Mutating a minibinder against a Ferrimicrobium oxidase

The target was the putative pyridoxine/pyridoxamine 5'-phosphate oxidase from Ferrimicrobium.

Target sequence: MASPPTIDFLDTHHHAVLGTYRKDRSIQLSPVLAVRLTPNTIGISSRETAIKTKNLRNNPAAFVCVFPDTFFGDWIQVDGVASVHSLPEAMEELIQYYRLAAGEHDDWEGYRTSMIAERRVLIEITTTRIGPSISG

Starting binder sequence: MTENEIKDELEYLFARLMLAMIAFAEEAEPLVDSLGDKELKEFIKEDWTKIADGVWKIFEEVDF

Predicted starting complex, target first:
């Protein structure tokens, strides 16, 4: 069972590497900003056309390594099952994601326009395992 | 290459950079923490933070 520190860590650290399965079962690694959306879900913003998005639609197993901002200190691994949420339904989730990662946007109308233009998706990962928490 | 293909390649390269920075930090942290020279310790910690911030700014500008 993961300890309380994993919850605190995800609230204040977002820089991460996401592991996904390619069709040939090899591993793709992708840098992401991981945000804890609910007690047991993590959000990641991506593009519809990104390799990580395509991989997760084919195989939803997801592995996320979340780092301290300076790379010094503890880091954690979170495993889970992904769901890819597309626009227009994902818009409110993308807004929630931004608020949690960066705070209030200066221009939410501009933000919405950008999400549509970039064809952004919200990848929601329901956690199945948290840890181990280790340095290195 | 299309713009999306370029973003995908940069994504891969940044993931490798992040892993290299973690590997460095794991070995360096106990050594830095053991330093008695306050000015050197402060230089490493503070200036390393600026380097890390720079890496993340590039990542954020690509908007993976």
């Amino acid at each position: 069972m993961a300890s309380p520190p994993t919850i605190d860590f995800l609230d204040t650290h977002h820089h991460a590497v996401l592991g996904t399965y390619r069709k040939d079962r090899s591993i793709q690694l992708s840098p992401v900003l991981a945000v804890r959306l609910t007690p047991n879900t993590i959000g990641i913003s991506s593009r519809e056309t990104a390799i990580k998005t395509k991989n997760l639609r084919n195989n939803p197993a997801a592995f996320v390594c979340v780092f301290p901002d300076t790379f010094f200190g503890d880091w954690i691994q979170v495993d889970g099952v992904a769901s890819v949420h597309s626009l227009p339904e994902a818009m409110e989730e993308l807004i929630q994601y931004y608020r949690l990662a960066a705070g209030e946007h200066d221009d939410w109308e501009g933000y919405r326009t950008s999400m549509i233009a970039e064809r952004r998706v919200l990848i929601e990962i329901t956690t199945t395992r948290i840890g181990p928490s280790i340095s290195g | 290459m299309t713009e999306n293909e370029i973003k995908d390649e940069l994504e891969y390269l940044f993931a490798r950079l992040m892993l290299a920075m973690i590997a460095f930090a794991e070995e360096a942290e106990p050594l830095v923490d053991s330093l008695g020279d306050k000015e050197l310790k402060e230089f490493i910690k503070e200036d390393w933070t600026k380097i890390a911030d720079g890496v993340w700014k590039i990542f954020e500008e690509v908007d993976f």

All structures and binding effects here were computed, not measured.

Round 1 tried E11D/A15K in the binder's first helix. E11 had hydrogen-bonded to target S30 and formed a salt bridge with K52, while A15 had nestled against target V17, L29 and S30. The interface was predicted to weaken, so the starting sequence remained the working design. No reliable pose emerged to explain why. Aspartate may have been too short, or lysine too large and charged for the alanine's place.

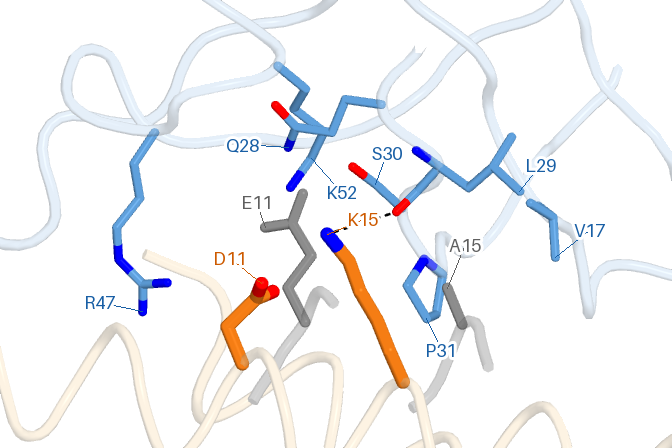
E11D/A15K near target V17, S30 and K52, with old side chains in gray, new ones in orange and target residues in blue. Here and below, any dashes link polar atoms that lie close in one sampled model; a bond that most other predictions lack is treated as absent in the text.

Round 2 made A52W in the second helix, where the alanine had touched target T70 and F71. The variant looked like a better binder in the model and became the working design. W52 lay against target F67 and F71, and binder F24 also reached F71, although M18 and I22 lost touch with it. The indole probably filled space between the target's aromatic rings that a methyl group had left empty.

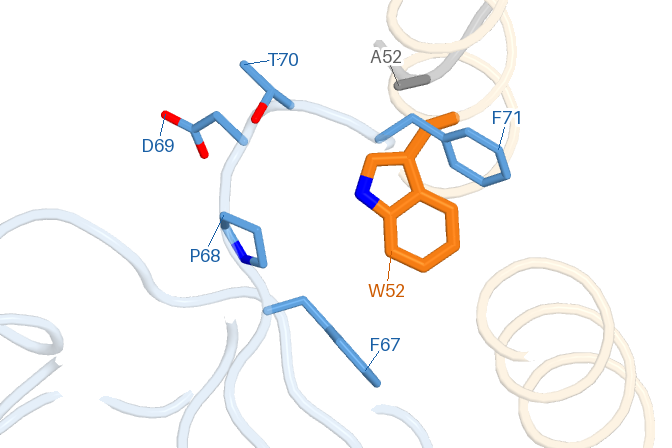
A52W beside the target stretch from F67 to F71.

Round 3 combined Y12N/E26Q/F59A. Y12 had leaned on target L29, E26 had hydrogen-bonded to target W75, and F59 had rested on target P31. Predicted binding was essentially unchanged, and the mutations were not kept. N12 hydrogen-bonded to the L29 backbone, Q26 met target I134, and A59 had no stable partner. Gains and losses may have cancelled out.

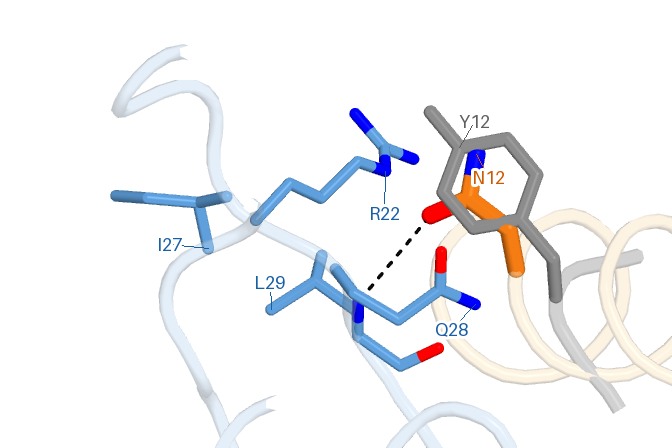
Y12N with target R22, I27, Q28 and L29.

Round 4 tested D53Q, at a second-helix aspartate that had only grazed target D69. The modelled interaction benefited, and the mutation was carried forward. Q53 formed a hydrogen bond to the D69 backbone. Glutamine likely suited this spot because it reaches farther, can donate a hydrogen bond, and puts no negative charge beside an acidic target residue.

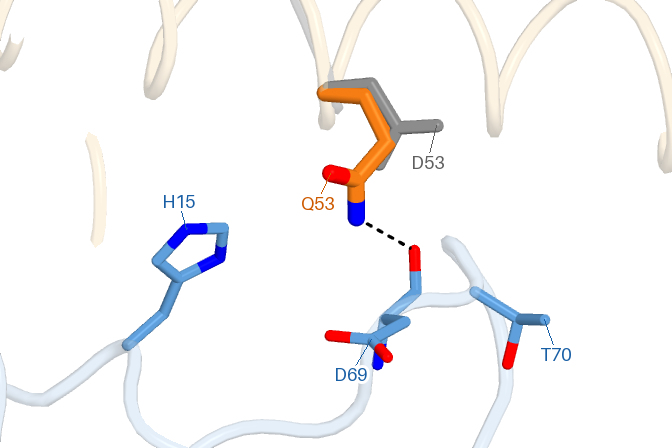
D53Q near target H15, D69 and T70.

Round 5 changed the binder's C-terminal residue with F64K. The phenylalanine had hydrogen-bonded to target R47 through its own backbone. The model expected binding to hold, and the working design stayed as it was. K64 made no lasting contact with the target, which suggested that neither the ring nor that backbone bond had contributed much.

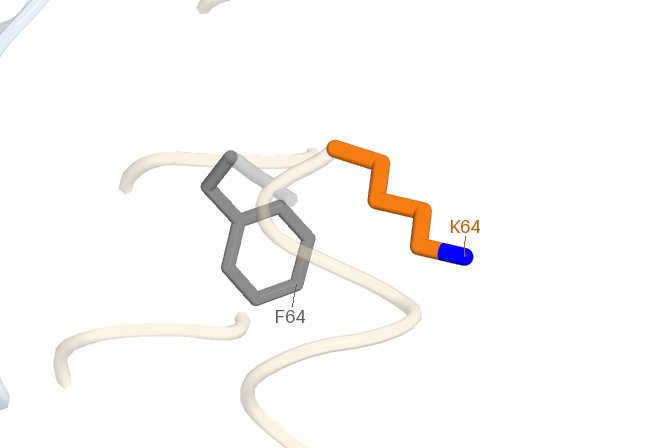
F64K, with the old binder laid onto the new pose and no target residue close enough to draw.

Round 6 introduced W56H in the second helix, where tryptophan had spanned target H15, A16, P31 and F67. Computed binding was judged worse than the working design's, so W56 stayed. The histidine touched and hydrogen-bonded to H15 but no longer reached the rest of that patch. A polar bond apparently could not make up for the indole's broad nonpolar surface.

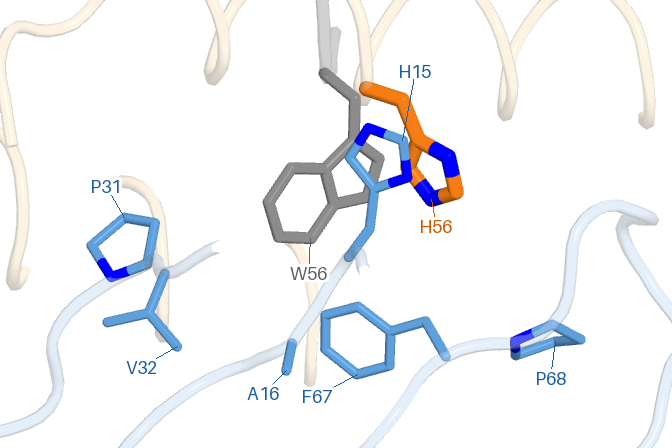
W56H among target H15, A16, P31 and F67.

Round 7 brought I22K/F59M/F64K. I22, in the first helix, had sat against target F67 and W75, F59 had covered target P31, and the F64 backbone had bonded to target R47. The interface was predicted to strengthen, and all three were kept. K22 still touched F67 and added hydrogen bonds to the target backbone at F71 and G73. M59 stayed on P31, K64 had no steady partner, and binder N4 gained bonds to target T49. Lysine plausibly offered both a hydrocarbon stem for the ring and an amine for the loop's carbonyls, but its contribution was not isolated.

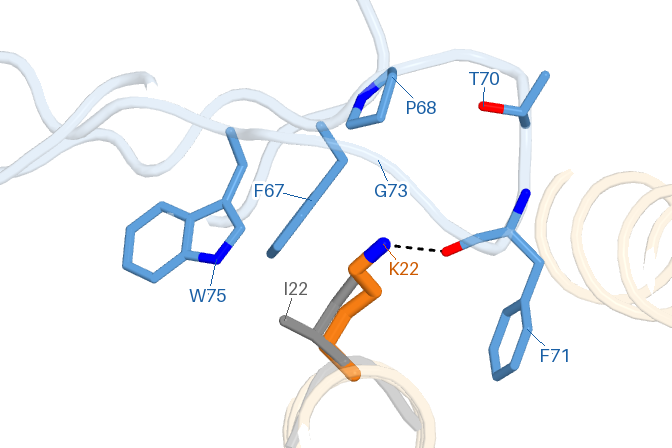
I22K with target F67, F71, G73 and W75.

Round 8 paired W48F/M59A in the second helix, whose old side chains had contacted target F71 and P31, respectively. This looked like a better binder computationally and became the working design. Both smaller residues kept those partners, while binder D63 gained a salt bridge to target K52 and a bond from its backbone to target R120. Less bulk may have let the helix settle more favorably, though either mutation could have been responsible.

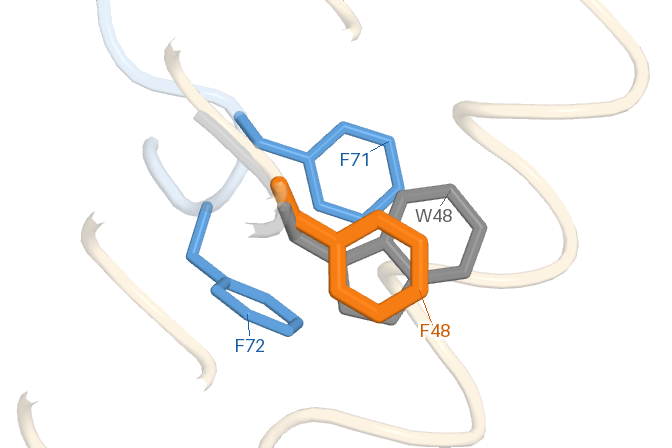
W48F beside target F71 and F72.

Round 9 tried E11W/Y12H/K45I. E11 had touched target P31 and formed salt bridges with R47 and K52, Y12 had lain on target L29, and K45 on target F72. Predicted binding was impaired, and the set was dropped. H12 bonded to the L29 backbone and I45 kept F72, but W11 only brushed the target, and binder N4 lost its hydrogen bonds to target R47 and T49. Losing that polar network was a likely cost.

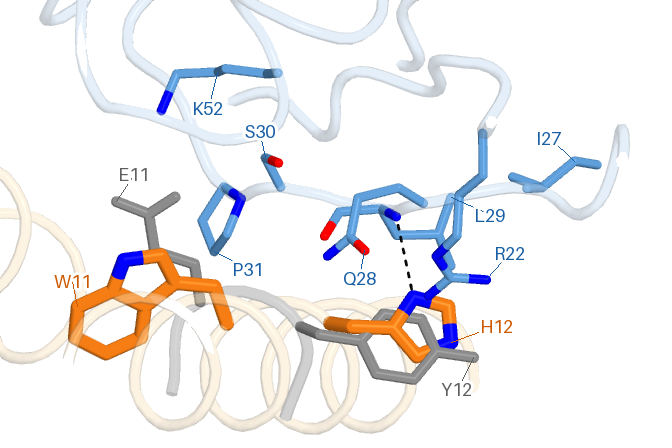
E11W and Y12H near target Q28, L29, P31 and K52.

Round 10 made F14I in the first helix, where the ring had scarcely reached target P31. The modelled interaction was largely unaffected, so F14 remained. Isoleucine made fuller contact with P31, but binder K22 and E60 lost hydrogen bonds to target G73 and H15. A small local gain may have been offset elsewhere.

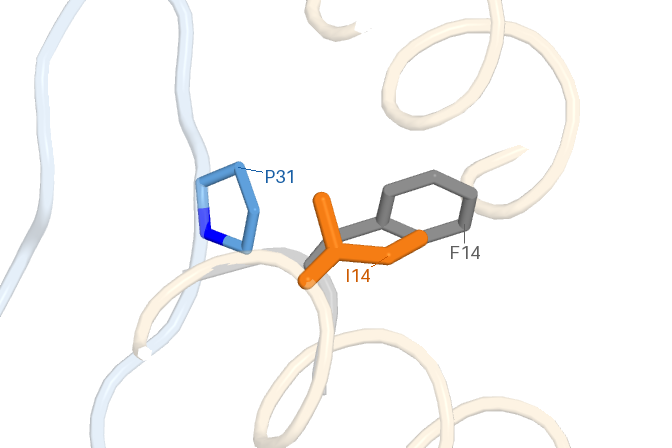
F14I next to target P31.

Round 11 tested T49L/D63I in the second helix. T49 had touched target T70 and bonded to the F71 backbone, and D63 had formed salt bridges with target R47, K52 and R120. The model expected binding to fall, and neither was kept. L49 only skimmed the target loop, while I63 rested on target P31 and V32. Hydrocarbon probably made a poor substitute for those polar groups, although the cost could not be divided between the sites.

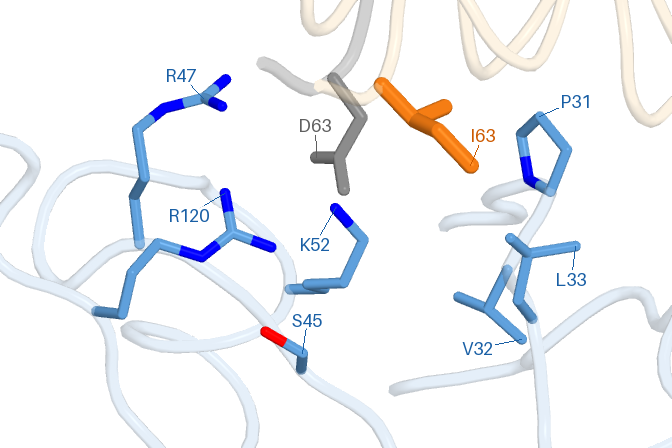
D63I with target P31, V32, R47, K52 and R120.

Round 12 combined A25L/E60S. A25, in the first helix, had sat against target F71 and F72, and E60, in the second, had hydrogen-bonded to target H15 and touched L33. Computed binding was judged far worse, and the pair was discarded. L25 still met both rings, whereas S60 had no stable contact. Crowding by leucine, the loss of glutamate's reach, or both could have caused the drop.

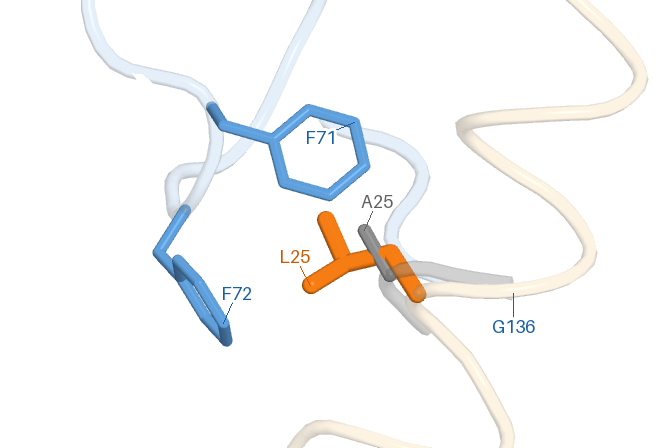
A25L near target F71, F72 and G136.

Round 13 introduced K22A/F48L/W56F. K22 had touched target F67 and bonded to the backbone of F71 and G73, F48 had leaned on target F71, and W56 had covered target H15, A16, P31 and F67. The predicted interface became neither stronger nor weaker, so the working design stood. A22 hardly reached F67 and F56 kept only H15, but L48 met target F71 and F72, and binder M18 and L19 picked up F67. This repacking may have compensated for the losses.

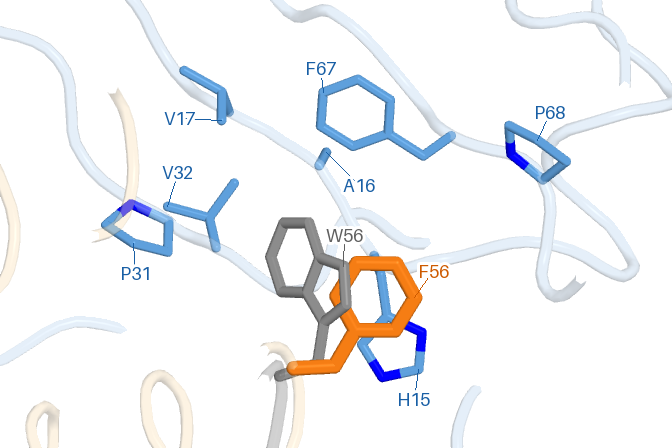
W56F, one of this round's mutations, with target H15, A16, P31 and F67.

Round 14 placed E11V/E29V/V32K along the first helix. E11 had paired with target R47 and K52, while binder E29 had rested on target F72 and binder V32 had just grazed it. In the model this looked like a far worse binder, and it was set aside. There was no trustworthy pose to inspect. Valine could not have kept E11's salt bridges, but the changes near F72 may also have mattered.

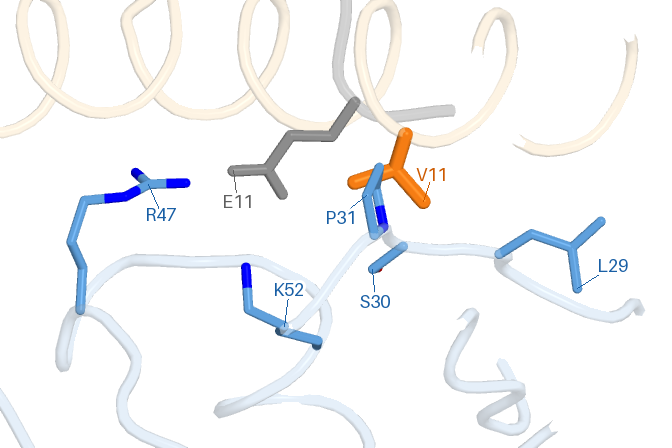
E11V near target P31, R47 and K52, with the variant laid onto the earlier design's pose.

Round 15 tried M21V/E26L, also in the first helix. M21 had contacted target F71, and E26 had hydrogen-bonded to target W75 and touched G136. Binding was predicted to be impaired, so both original residues stayed. V21 still reached F71, but L26 only brushed target W75 and I134. The lost hydrogen bond was a possible cause, though it had also disappeared in round 3 without a net penalty.

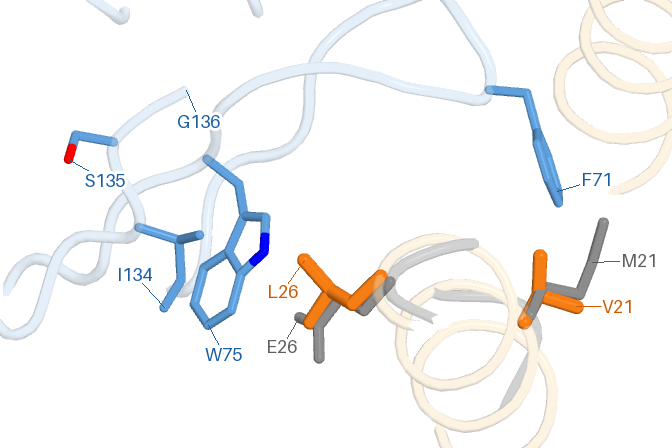
M21V/E26L with target F71, W75, I134 and G136.

Round 16 made A15L alone, where alanine had tucked against target V17, L29, S30 and P31. The modelled interaction suffered badly, and A15 was retained. Leucine kept those neighbors except S30, while binder E11 lost its salt bridge to target R47 and Y12 came off target L29. The larger side chain probably wedged the helix away from a closely fitting strand.

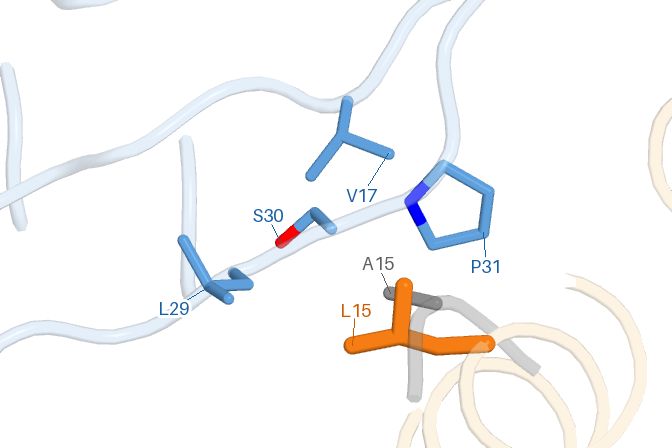
A15L against target V17, L29, S30 and P31.

Round 17 tested W56F by itself, again replacing the indole that had stretched across target H15, A16, P31 and F67. The model expected binding to fall, and tryptophan stayed. Like histidine earlier, phenylalanine reached only H15, so ring size appeared to matter. The result also suggested that K22A and F48L, singly or together, had offset this cost in round 13.

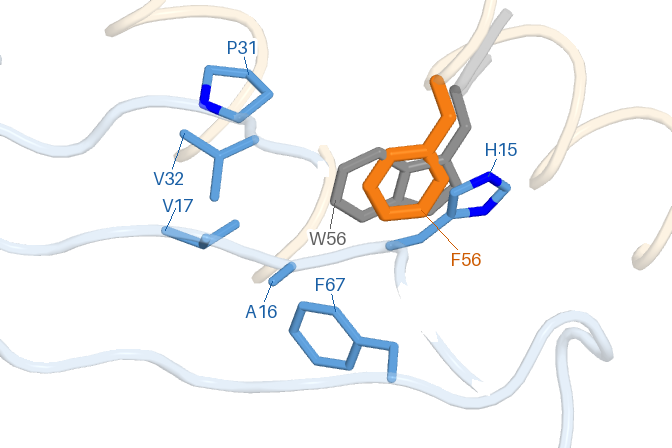
W56F alone, with target H15, A16, V17, P31 and F67.

Round 18 paired Y12N/A15G. Y12 had lain on target L29, and A15 on the adjoining target patch of V17 and L29 to P31. Computed binding was judged about equivalent, and the pair was not adopted. G15 made only faint contact, but N12 bonded to the L29 backbone and binder E11 to target S30, while binder N4 lost its bonds to target R47 and T49. The helix seemed to have traded one set of polar contacts for another.

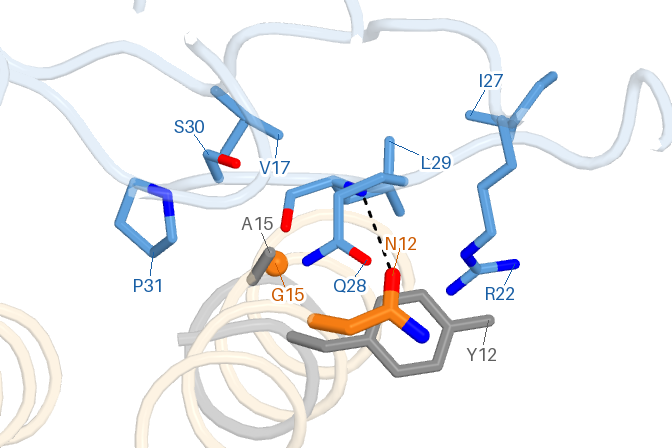
Y12N/A15G near target V17, Q28, L29 and P31.

Round 19 introduced A28Y in the first helix, where alanine had touched target F72. The interface was predicted to weaken, and the mutation was left out. Tyrosine still contacted F72, so the contacts did not explain the result. Its ring may simply have been awkward to accommodate beside the loop.

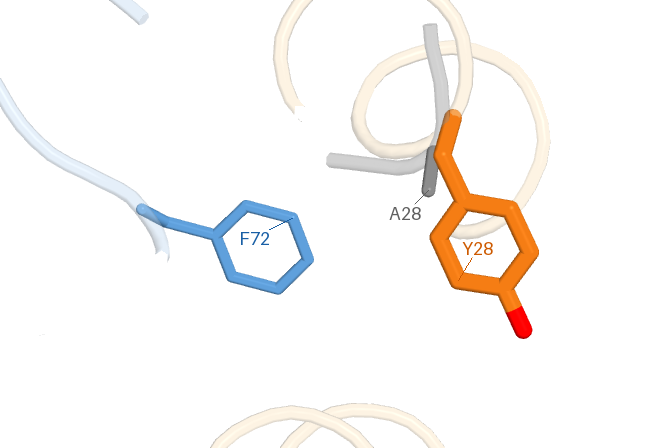
A28Y beside target F72.

The best design overall was the working design from round 8, predicted to bind far better than the start. It carried I22K/W48F/A52W/D53Q/F59A/F64K.

Final binder sequence: MTENEIKDELEYLFARLMLAMKAFAEEAEPLVDSLGDKELKEFIKEDFTKIWQGVWKIAEEVDK

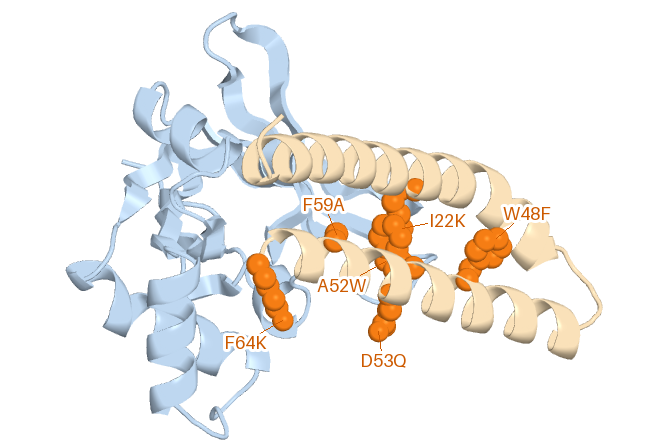
The whole final complex, with the target in pale blue, the binder in pale orange and side chains that differ from the start as orange spheres.

Taken together, the predictions favored broad aromatic side chains at binder positions 52 and 56, with one tryptophan on target F67 and F71 and the other across target H15, A16, P31 and F67. Along the target loop they favored a neutral hydrogen bond donor, glutamine, over aspartate at binder position 53. Single mutations supported each of those choices. Lysine at 22 and smaller residues at 48 and 59 were favored only as parts of combinations, while the changes at 14 and 64 made little difference alone.

The predictions also favored keeping binder E11 and D63 acidic, facing the target's basic cluster of R47, K52 and R120, and keeping hydrogen-bonding side chains at binder positions 26, 49 and 60, although all of that evidence came from combined mutations. Binder position 15 was best kept small, and alanine was preferred at 28 and possibly 25. The changes to avoid were added bulk at those close approaches, a smaller ring at 56 without compensation elsewhere, and hydrophobic replacements for the salt-bridging acids.